# Single changes to a minibinder against a Marinomonas hydrolase-like protein

The starting design was an 86-residue helical minibinder, modelled against a loop-rich surface of the KANL3/Tex30 alpha/beta hydrolase-like domain-containing protein from Marinomonas.

Target sequence: MTLPFYVAHGAGAGHLSDFLIQLKQSLQNASSTKVTPVTFDYMTQQEATGKRRPPTQFKRLVVEYEHCLLNETACVVAGKSMGGRVATQLSKLDQVKAIVCYGFPFYPPRKPEKHRLSFLENLEKPCLIIQGTRDPLGNLDWVSQQKLPQNVEIHWVNGADHDFKVLKKYNKDQAEVIEEIAQVTSEWLQKKLILSPS

Starting binder: MKLTLKETREYADVLRQMVREGSSPGLILEVLNDLNDEMVDDLRRETQKPLIDFVDAYRDPAKKGEAYAAVRRFADVLRDYIERHQ

This is the structural model for those sequences.
């Protein structure tokens, strides 16, 4: 039993990126759920015109993602990097049952004092963060020192960076990592949604 | 929610250091996105040109020099803004 699964892209590339194409395929293979890409308006404009555009302001992205969910009665919201941060802001919507972040941007590069833990502190739904241990926006050493809310769980991908690429010594390519994180996502959702009546 | 002048100076320094070190353009984009979201409207407007120049160039390896030049121009706009408001 699976819920509709929405995935927002990161700041620099939409759903044509190799990462998100493979993630969608692996998630659908790991479960029978449909994975729906969320493409923000600035990225739609970039793809239509061929002109690269910076993301719109964060609060606008939240409104855009929320509009994708207006006809849903129960769903999961997810995103890569920026898209995951946007997804955390949807936790108060009744139709949102769980949140999944792929590479949560805990802090800007080199500025952990400007951390974004406040985005996680008042979530009303279970949240899974899948994070590389070498992610420069939130590595294992820094994140493990923080006290996270009980409804936020982290799955660490050993040796992975922000794009889930691993060093050669870990004997995994990115496609294998993406299959691992898709399987972890599916198993976590089954656990949380079976125990939480919709 | 809005950046202070001190924070703006710190980010300008970070951006210049990232260019000197040859940091990946993807990481530089993360810093630029944070700044664009958090800066006051006047500064956001002044930085739009170099931001767009960077976003246009940063994924093309043949344009890496153009991408770094755009980051330097972005940092220059931050410096000029700070000088006007300190």
């Amino acid at each position: 039993m699976t819920l509709p699964f929405y995935v927002a892209h990161g700041a620099g590339a939409g759903h044509l990126s190799d990462f998100l194409i493979q993630l969608k395929q692996s998630l659908q293979n790991a479960s029978s759920t449909k994975v729906t890409p969320v493409t923000f308006d600035y990225m739609t404009q970039q793809e239509a015109t061929g002109k690269r555009r910076p993301p719109t302001q964060f609060k606008r992205l939240v409104v855009e993602y929320e509009h994708c969910l207006l006809n849903e009665t129960a769903c999961v919201v997810a995103g890569k990097s920026m898209g995951g941060r946007v997804a955390t802001q949807l936790s108060k919507l009744d139709q949102v049952k769980a949140i999944v972040c792929y590479g949560f941007p805990f802090y800007p590069p080199r500025k952990p004092e400007k951390h974004r833990l406040s985005f996680l502190e008042n979530l009303e739904k279970p949240c899974l963060i899948i994070q590389g241990t070498r992610d420069p926006l939130g590595n294992l050493d820094w994140v493990s020192q923080q006290k996270l809310p009980q409804n936020v769980e982290i799955h660490w991908v050993n040796g992975a960076d922000h794009d889930f690429k691993v060093l050669k010594k870990y004997n995994k390519d990115q496609a294998e990592v993406i299959e691992e994180i898709a399987q972890v996502t599916s198993e976590w959702l089954q656990k949380k949604l079976i125990l939480s009546p919709s | 929610m809005k950046l202070t002048l001190k924070e703006t100076r710190e980010y300008a320094d970070v951006l210049r250091q990232m260019v000197r070190e040859g940091s990946s353009p993807g990481l530089i984009l993360e810093v630029l996105n944070d700044l664009n979201d958090e800066m006051v409207d006047d500064l956001r407007r002044e930085t739009q040109k170099p931001l767009i120049d960077f976003v246009d160039a940063y994924r093309d390896p043949a344009k890496k020099g153009e991408a770094y030049a755009a980051v330097r121009r972005f940092a220059d706009v931050l410096r000029d803004y700070i000088e006007r408001h300190q």

Binder helix 1 faced basic target side chains, pairing Glu7 with Lys114, Glu10 with Lys111 and Glu21 with Arg110. On helix 2, Leu27, Val31 and Asn33 lay against target Pro136, Pro109 and Pro55 respectively, while Asp34 formed a salt bridge with target Arg116. Helix 3 set Leu51 on target Pro54 and Val55 on target Arg52.

All structures and binding effects here were computed, not measured, and may be mistaken. Each step made one change to the incumbent, the best design up to that point.

## Step 1: Arg44Lys

Arg44Lys, in binder helix 3, was predicted to weaken binding. The arginine had only grazed target Gln57, yet with lysine the binder could not be placed reliably. Positive charge alone was apparently not enough here, and the starting design stayed.

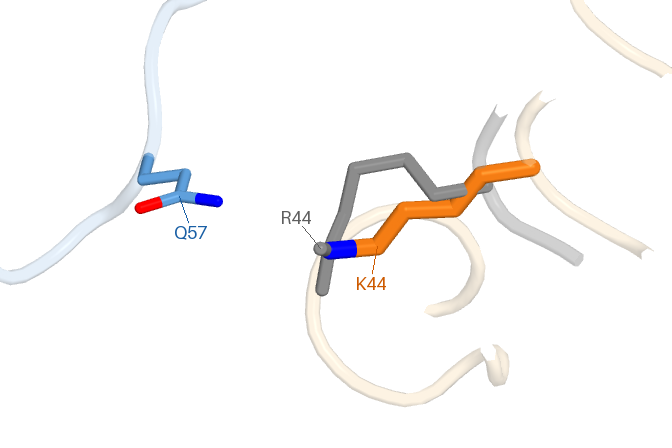
Arg44Lys near target Gln57, with the old side chain in gray, the new one in orange and the target in blue. Only one of the repeated predictions is pictured each time, with dashes for its possible hydrogen bonds; the text counts only contacts that most of the models share.

## Step 2: Leu3Arg

Computed binding went down with Leu3Arg, in the binder's N-terminal loop. Leucine had made glancing contact with target Lys114, and the variant gave no trustworthy binding arrangement. Repulsion between arginine and that lysine was a possible but unconfirmed cause. Leu3 was retained.

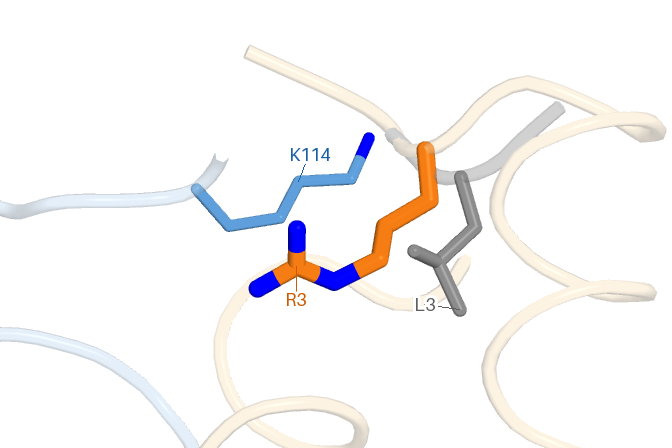
Leu3Arg beside target Lys114.

## Step 3: Val31Leu

With Val31Leu in helix 2, the modelled interface improved greatly. Both side chains rested on target Pro109, but contacts appeared elsewhere: binder Val14 met target Arg110, binder Leu27 reached Pro109, and binder Arg44 hydrogen-bonded to target Gln57.

Leucine reaches farther than valine and suits a helix better, so it may have seated the binder more snugly against the proline ring. This variant became the incumbent.

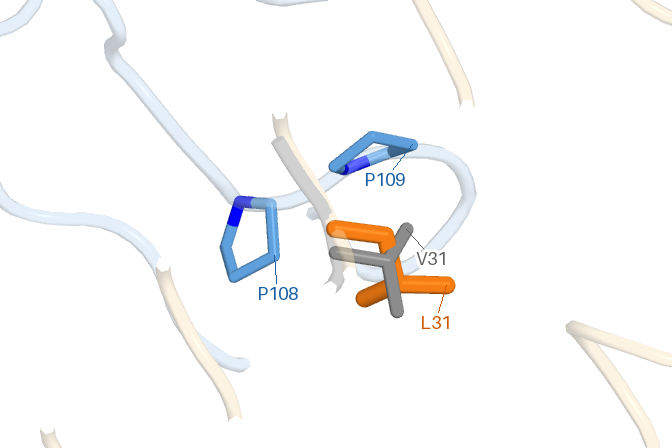
Val31Leu with target Pro108 and Pro109.

## Step 4: Val55Met

Val55Met, in helix 3, was predicted to strengthen binding. Valine had touched only target Arg52, whereas methionine extended along Arg52, Arg53 and Pro54. Its flexible, nonpolar chain probably suited the proline ring and the hydrocarbon portions of the arginines. Met55 was carried forward alongside Leu31.

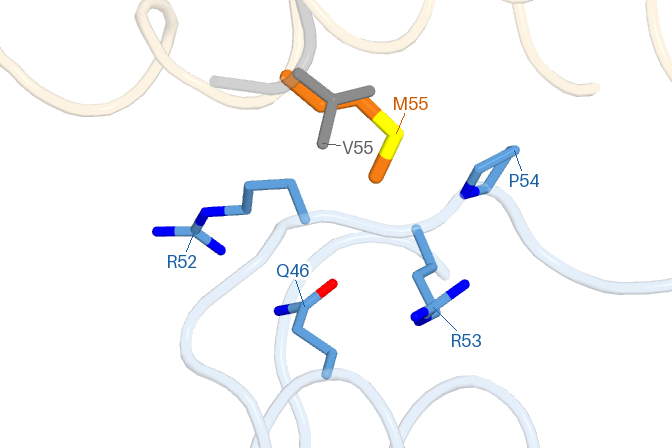
Val55Met with target Gln46, Arg52, Arg53 and Pro54.

## Step 5: Asp56Tyr

Asp56Tyr, also in helix 3, left computed binding about level. Tyrosine lay against target Arg52 as aspartate had, and added a hydrogen bond to its backbone. Elsewhere, binder Tyr58 gained a hydrogen bond to the backbone of target Gly12, while binder Asp37 lost its packing against target Phe58. These effects may have cancelled, and the change was not kept.

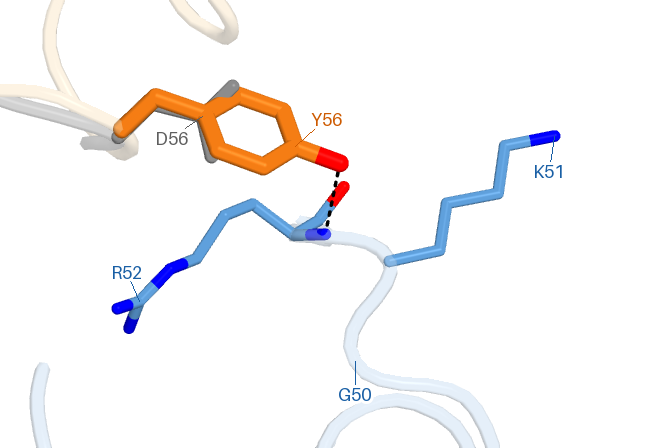
Asp56Tyr alongside target Gly50, Lys51 and Arg52.

## Step 6: Glu21Gln

The helix 1 variant Glu21Gln was predicted to bind about as well as the incumbent. A salt bridge with target Arg110 became a hydrogen bond to the same residue, suggesting that a neutral polar partner could serve here. The incumbent kept Glu21.

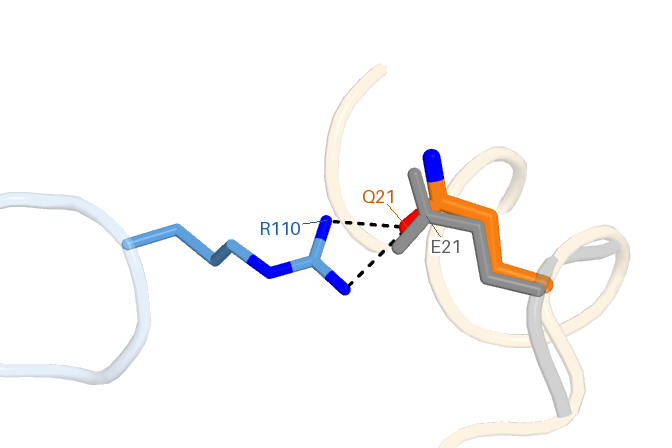
Glu21Gln and target Arg110.

## Step 7: Arg44Leu

The modelled interface deteriorated sharply with Arg44Leu in helix 3. Arginine's hydrogen bond to target Gln57 disappeared, and leucine found no lasting partner, although binder Glu38 gained a salt bridge with target Lys114. Since lysine had also fared worse, arginine's reach or its guanidinium group seemed to matter. Arg44 stayed.

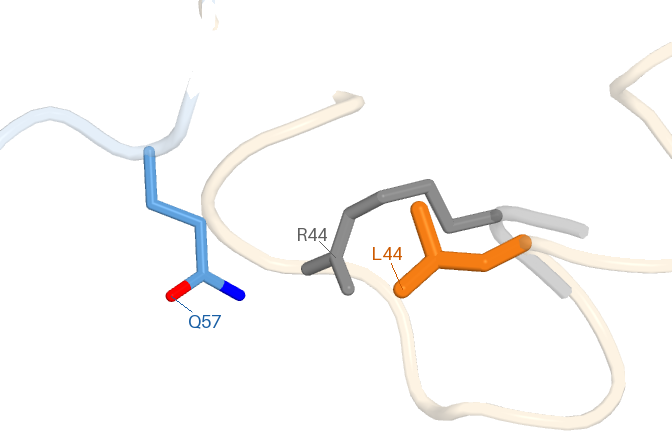
Arg44Leu near target Gln57.

## Step 8: Val14Ala

Val14Ala, in helix 1, gave a design predicted to bind worse. Valine had leaned on target Arg110, while alanine made no consistent contact, presumably being too short. Binder Met18 picked up contact with Arg110, but the salt bridge from binder Glu10 to target Lys111 was lost. The change was discarded.

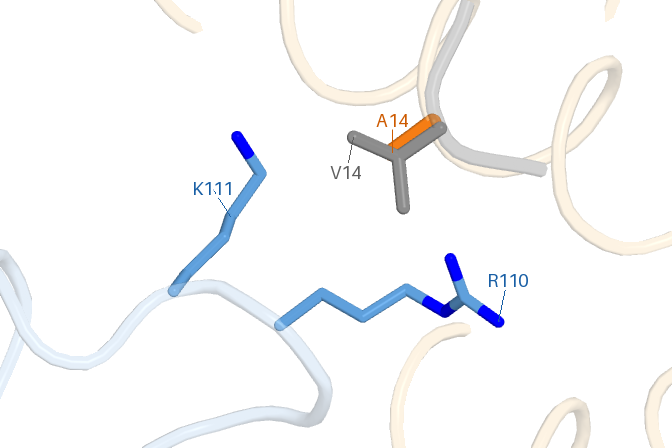
Val14Ala with target Arg110 and Lys111.

## Step 9: Leu31Val

Computed binding fell steeply with Leu31Val, which restored the original helix 2 residue. Valine still touched target Pro109, but binder Val14 came away from target Arg110. New contacts from binder Met18 and Arg59, to target Arg110 and Arg52 respectively, did not compensate. The reversal supported the idea that leucine helped position neighbouring parts of the binder, and Leu31 remained.

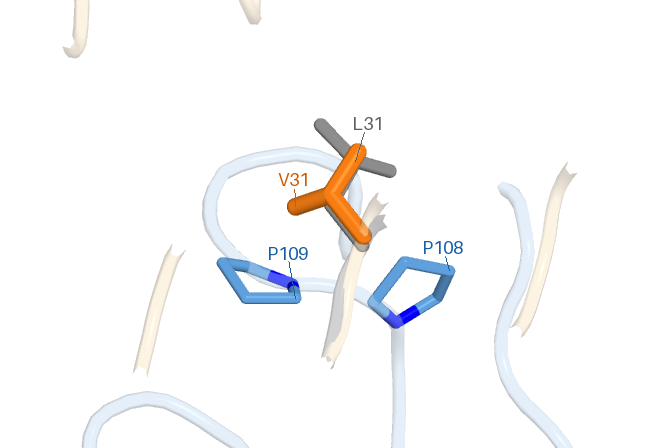
Leu31Val beside target Pro108 and Pro109.

## Step 10: Met55Glu

Met55Glu, in helix 3, was predicted to weaken binding greatly. Glutamate stayed against target Arg52 and hydrogen-bonded to it through its own backbone, and binder Arg59 also came against Arg52. However, methionine's contacts with target Arg53 and Pro54 were gone, and no salt bridge replaced them. Despite its positive charge, this patch seemed to prefer nonpolar coverage from position 55. Met55 was kept.

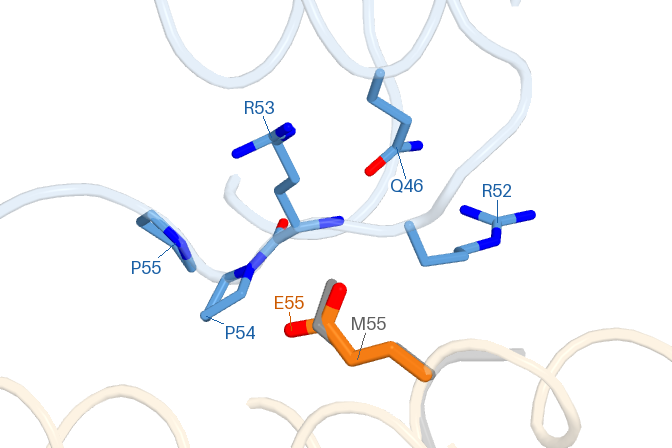
Met55Glu with target Gln46 and the stretch from Arg52 to Pro55.

## Step 11: Asp37Glu

The modelled interface held roughly steady with Asp37Glu in helix 2. Aspartate had rested against target Phe58 and hydrogen-bonded to its backbone, whereas the longer glutamate formed a salt bridge with target Arg85. The trade looked even, and Asp37 stayed.

Binder Arg44 also lost its hydrogen bond to target Gln57, so that bond alone might not explain the cost of replacing Arg44.

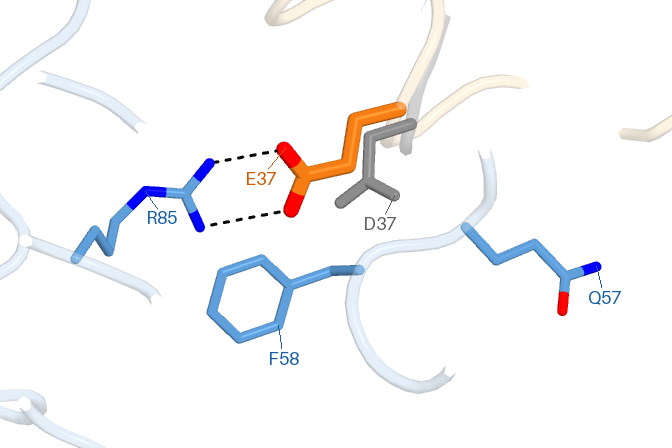
Asp37Glu among target Gln57, Phe58 and Arg85.

## Step 12: Leu29Val

Computed binding went up with Leu29Val in helix 2. In the incumbent, leucine only brushed target Gly12, and valine had no persistent target contact. Binder Arg59 settled against target Arg52, while binder Tyr11 left target Lys114. These contacts did not clearly explain the gain. Val29 joined Leu31 and Met55 in the new incumbent.

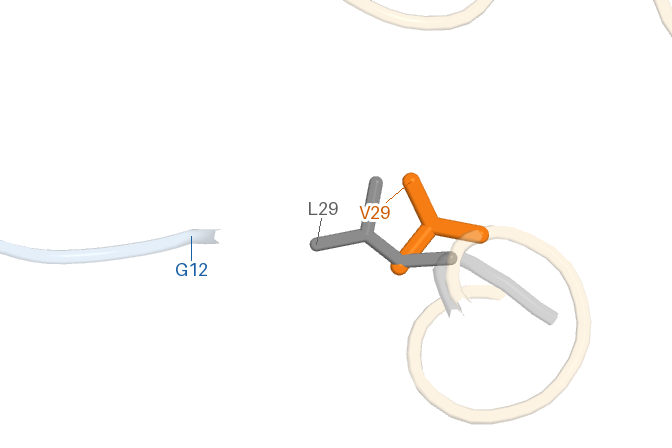
Leu29Val near target Gly12.

## Step 13: Asn33Met

The helix 2 variant Asn33Met was predicted to bind far worse. Methionine preserved asparagine's contact with target Pro55 and also reached target Ala11. Binder Met18 and Leu27 gained packing against target Pro109 and Leu137 respectively, and binder Glu30 left Pro109 and hydrogen-bonded to target Ser81.

Meanwhile, binder Ser23 lost a hydrogen bond to target Arg110, and binder Met55 slipped off target Pro54. The longer, nonpolar side chain may have disturbed the overall seating. The incumbent stood.

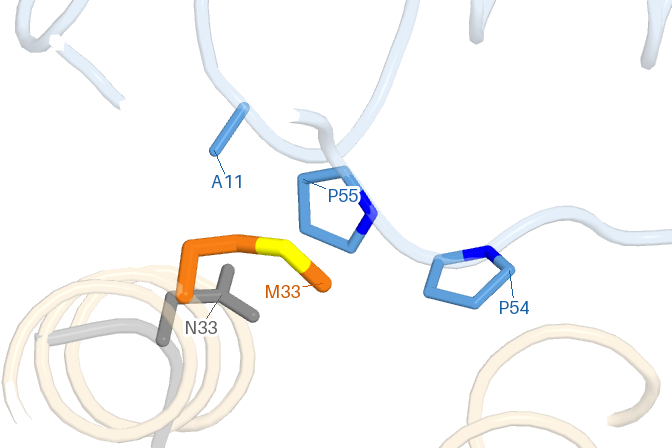
Asn33Met with target Ala11, Pro54 and Pro55.

## Step 14: Asn33Ser

Asn33Ser sent computed binding sharply down. Serine still touched target Pro55, and binder Asp34 gained a salt bridge with target Arg85, so the contacts left the drop unexplained. Together with the methionine result, it suggested that both the size and the amide of asparagine suited this spot. Asn33 was retained.

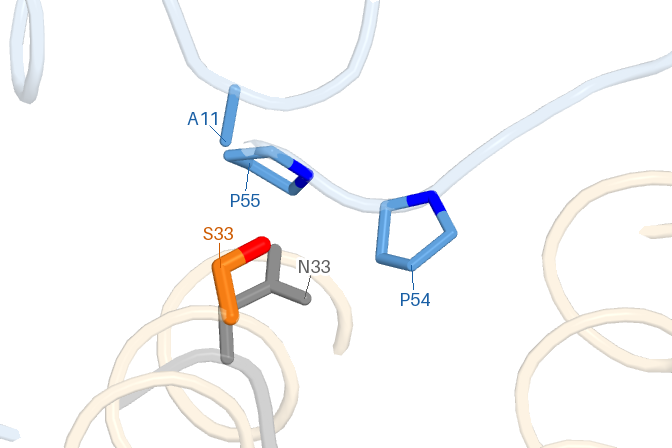
Asn33Ser beside target Ala11, Pro54 and Pro55.

## Step 15: Leu31Lys

With Leu31Lys in helix 2, the modelled interface deteriorated severely. Leucine had covered target Pro109, while the lysine variant could not be positioned with any certainty. A positive charge was probably ill suited to a nonpolar contact on an already basic loop. The change was rejected.

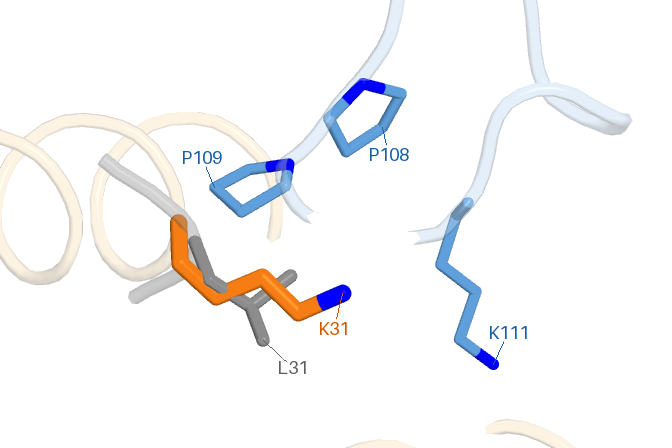
Leu31Lys with target Pro108, Pro109 and Lys111.

## Leu29Val, Val31Leu and Val55Met together

The best design overall came from step 12 and carried these three changes. It was predicted to bind far better than the start, with a confidently modelled interface.

Final binder: MKLTLKETREYADVLRQMVREGSSPGLIVELLNDLNDEMVDDLRRETQKPLIDFMDAYRDPAKKGEAYAAVRRFADVLRDYIERHQ

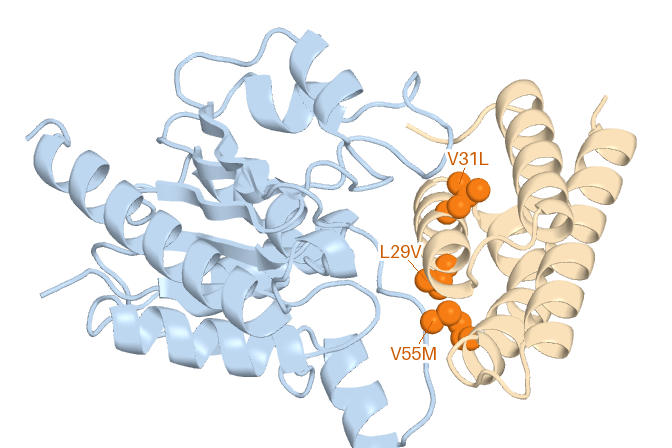
The whole final complex, with the target in pale blue, the binder in pale orange and the changed side chains Val29, Leu31 and Met55 as orange spheres.

## What the predictions favored

The predictions favored nonpolar side chains with enough reach to cover the target's proline-bearing loops: leucine at binder position 31 against target Pro109, and methionine at 55 along target Arg52 to Pro54. They also preferred valine at 14 against target Arg110 and asparagine at 33 against target Pro55. Binder Val29 and Arg44 were favored too, although neither held a steady target contact in the final model.

Around this packing, acidic binder residues met the target's basic side chains. The salt bridges from binder Glu7, Glu10 and Asp34 were never tested directly, nor was the packing of Leu27 and Leu51. Position 21 accepted glutamate or glutamine, position 37 either acid, and position 56 aspartate or tyrosine.

The predictions argued against lysine at 31, glutamate at 55, or the shorter valine at either. They likewise disfavored alanine at 14, arginine at 3, methionine or serine at 33, and lysine or leucine at 44.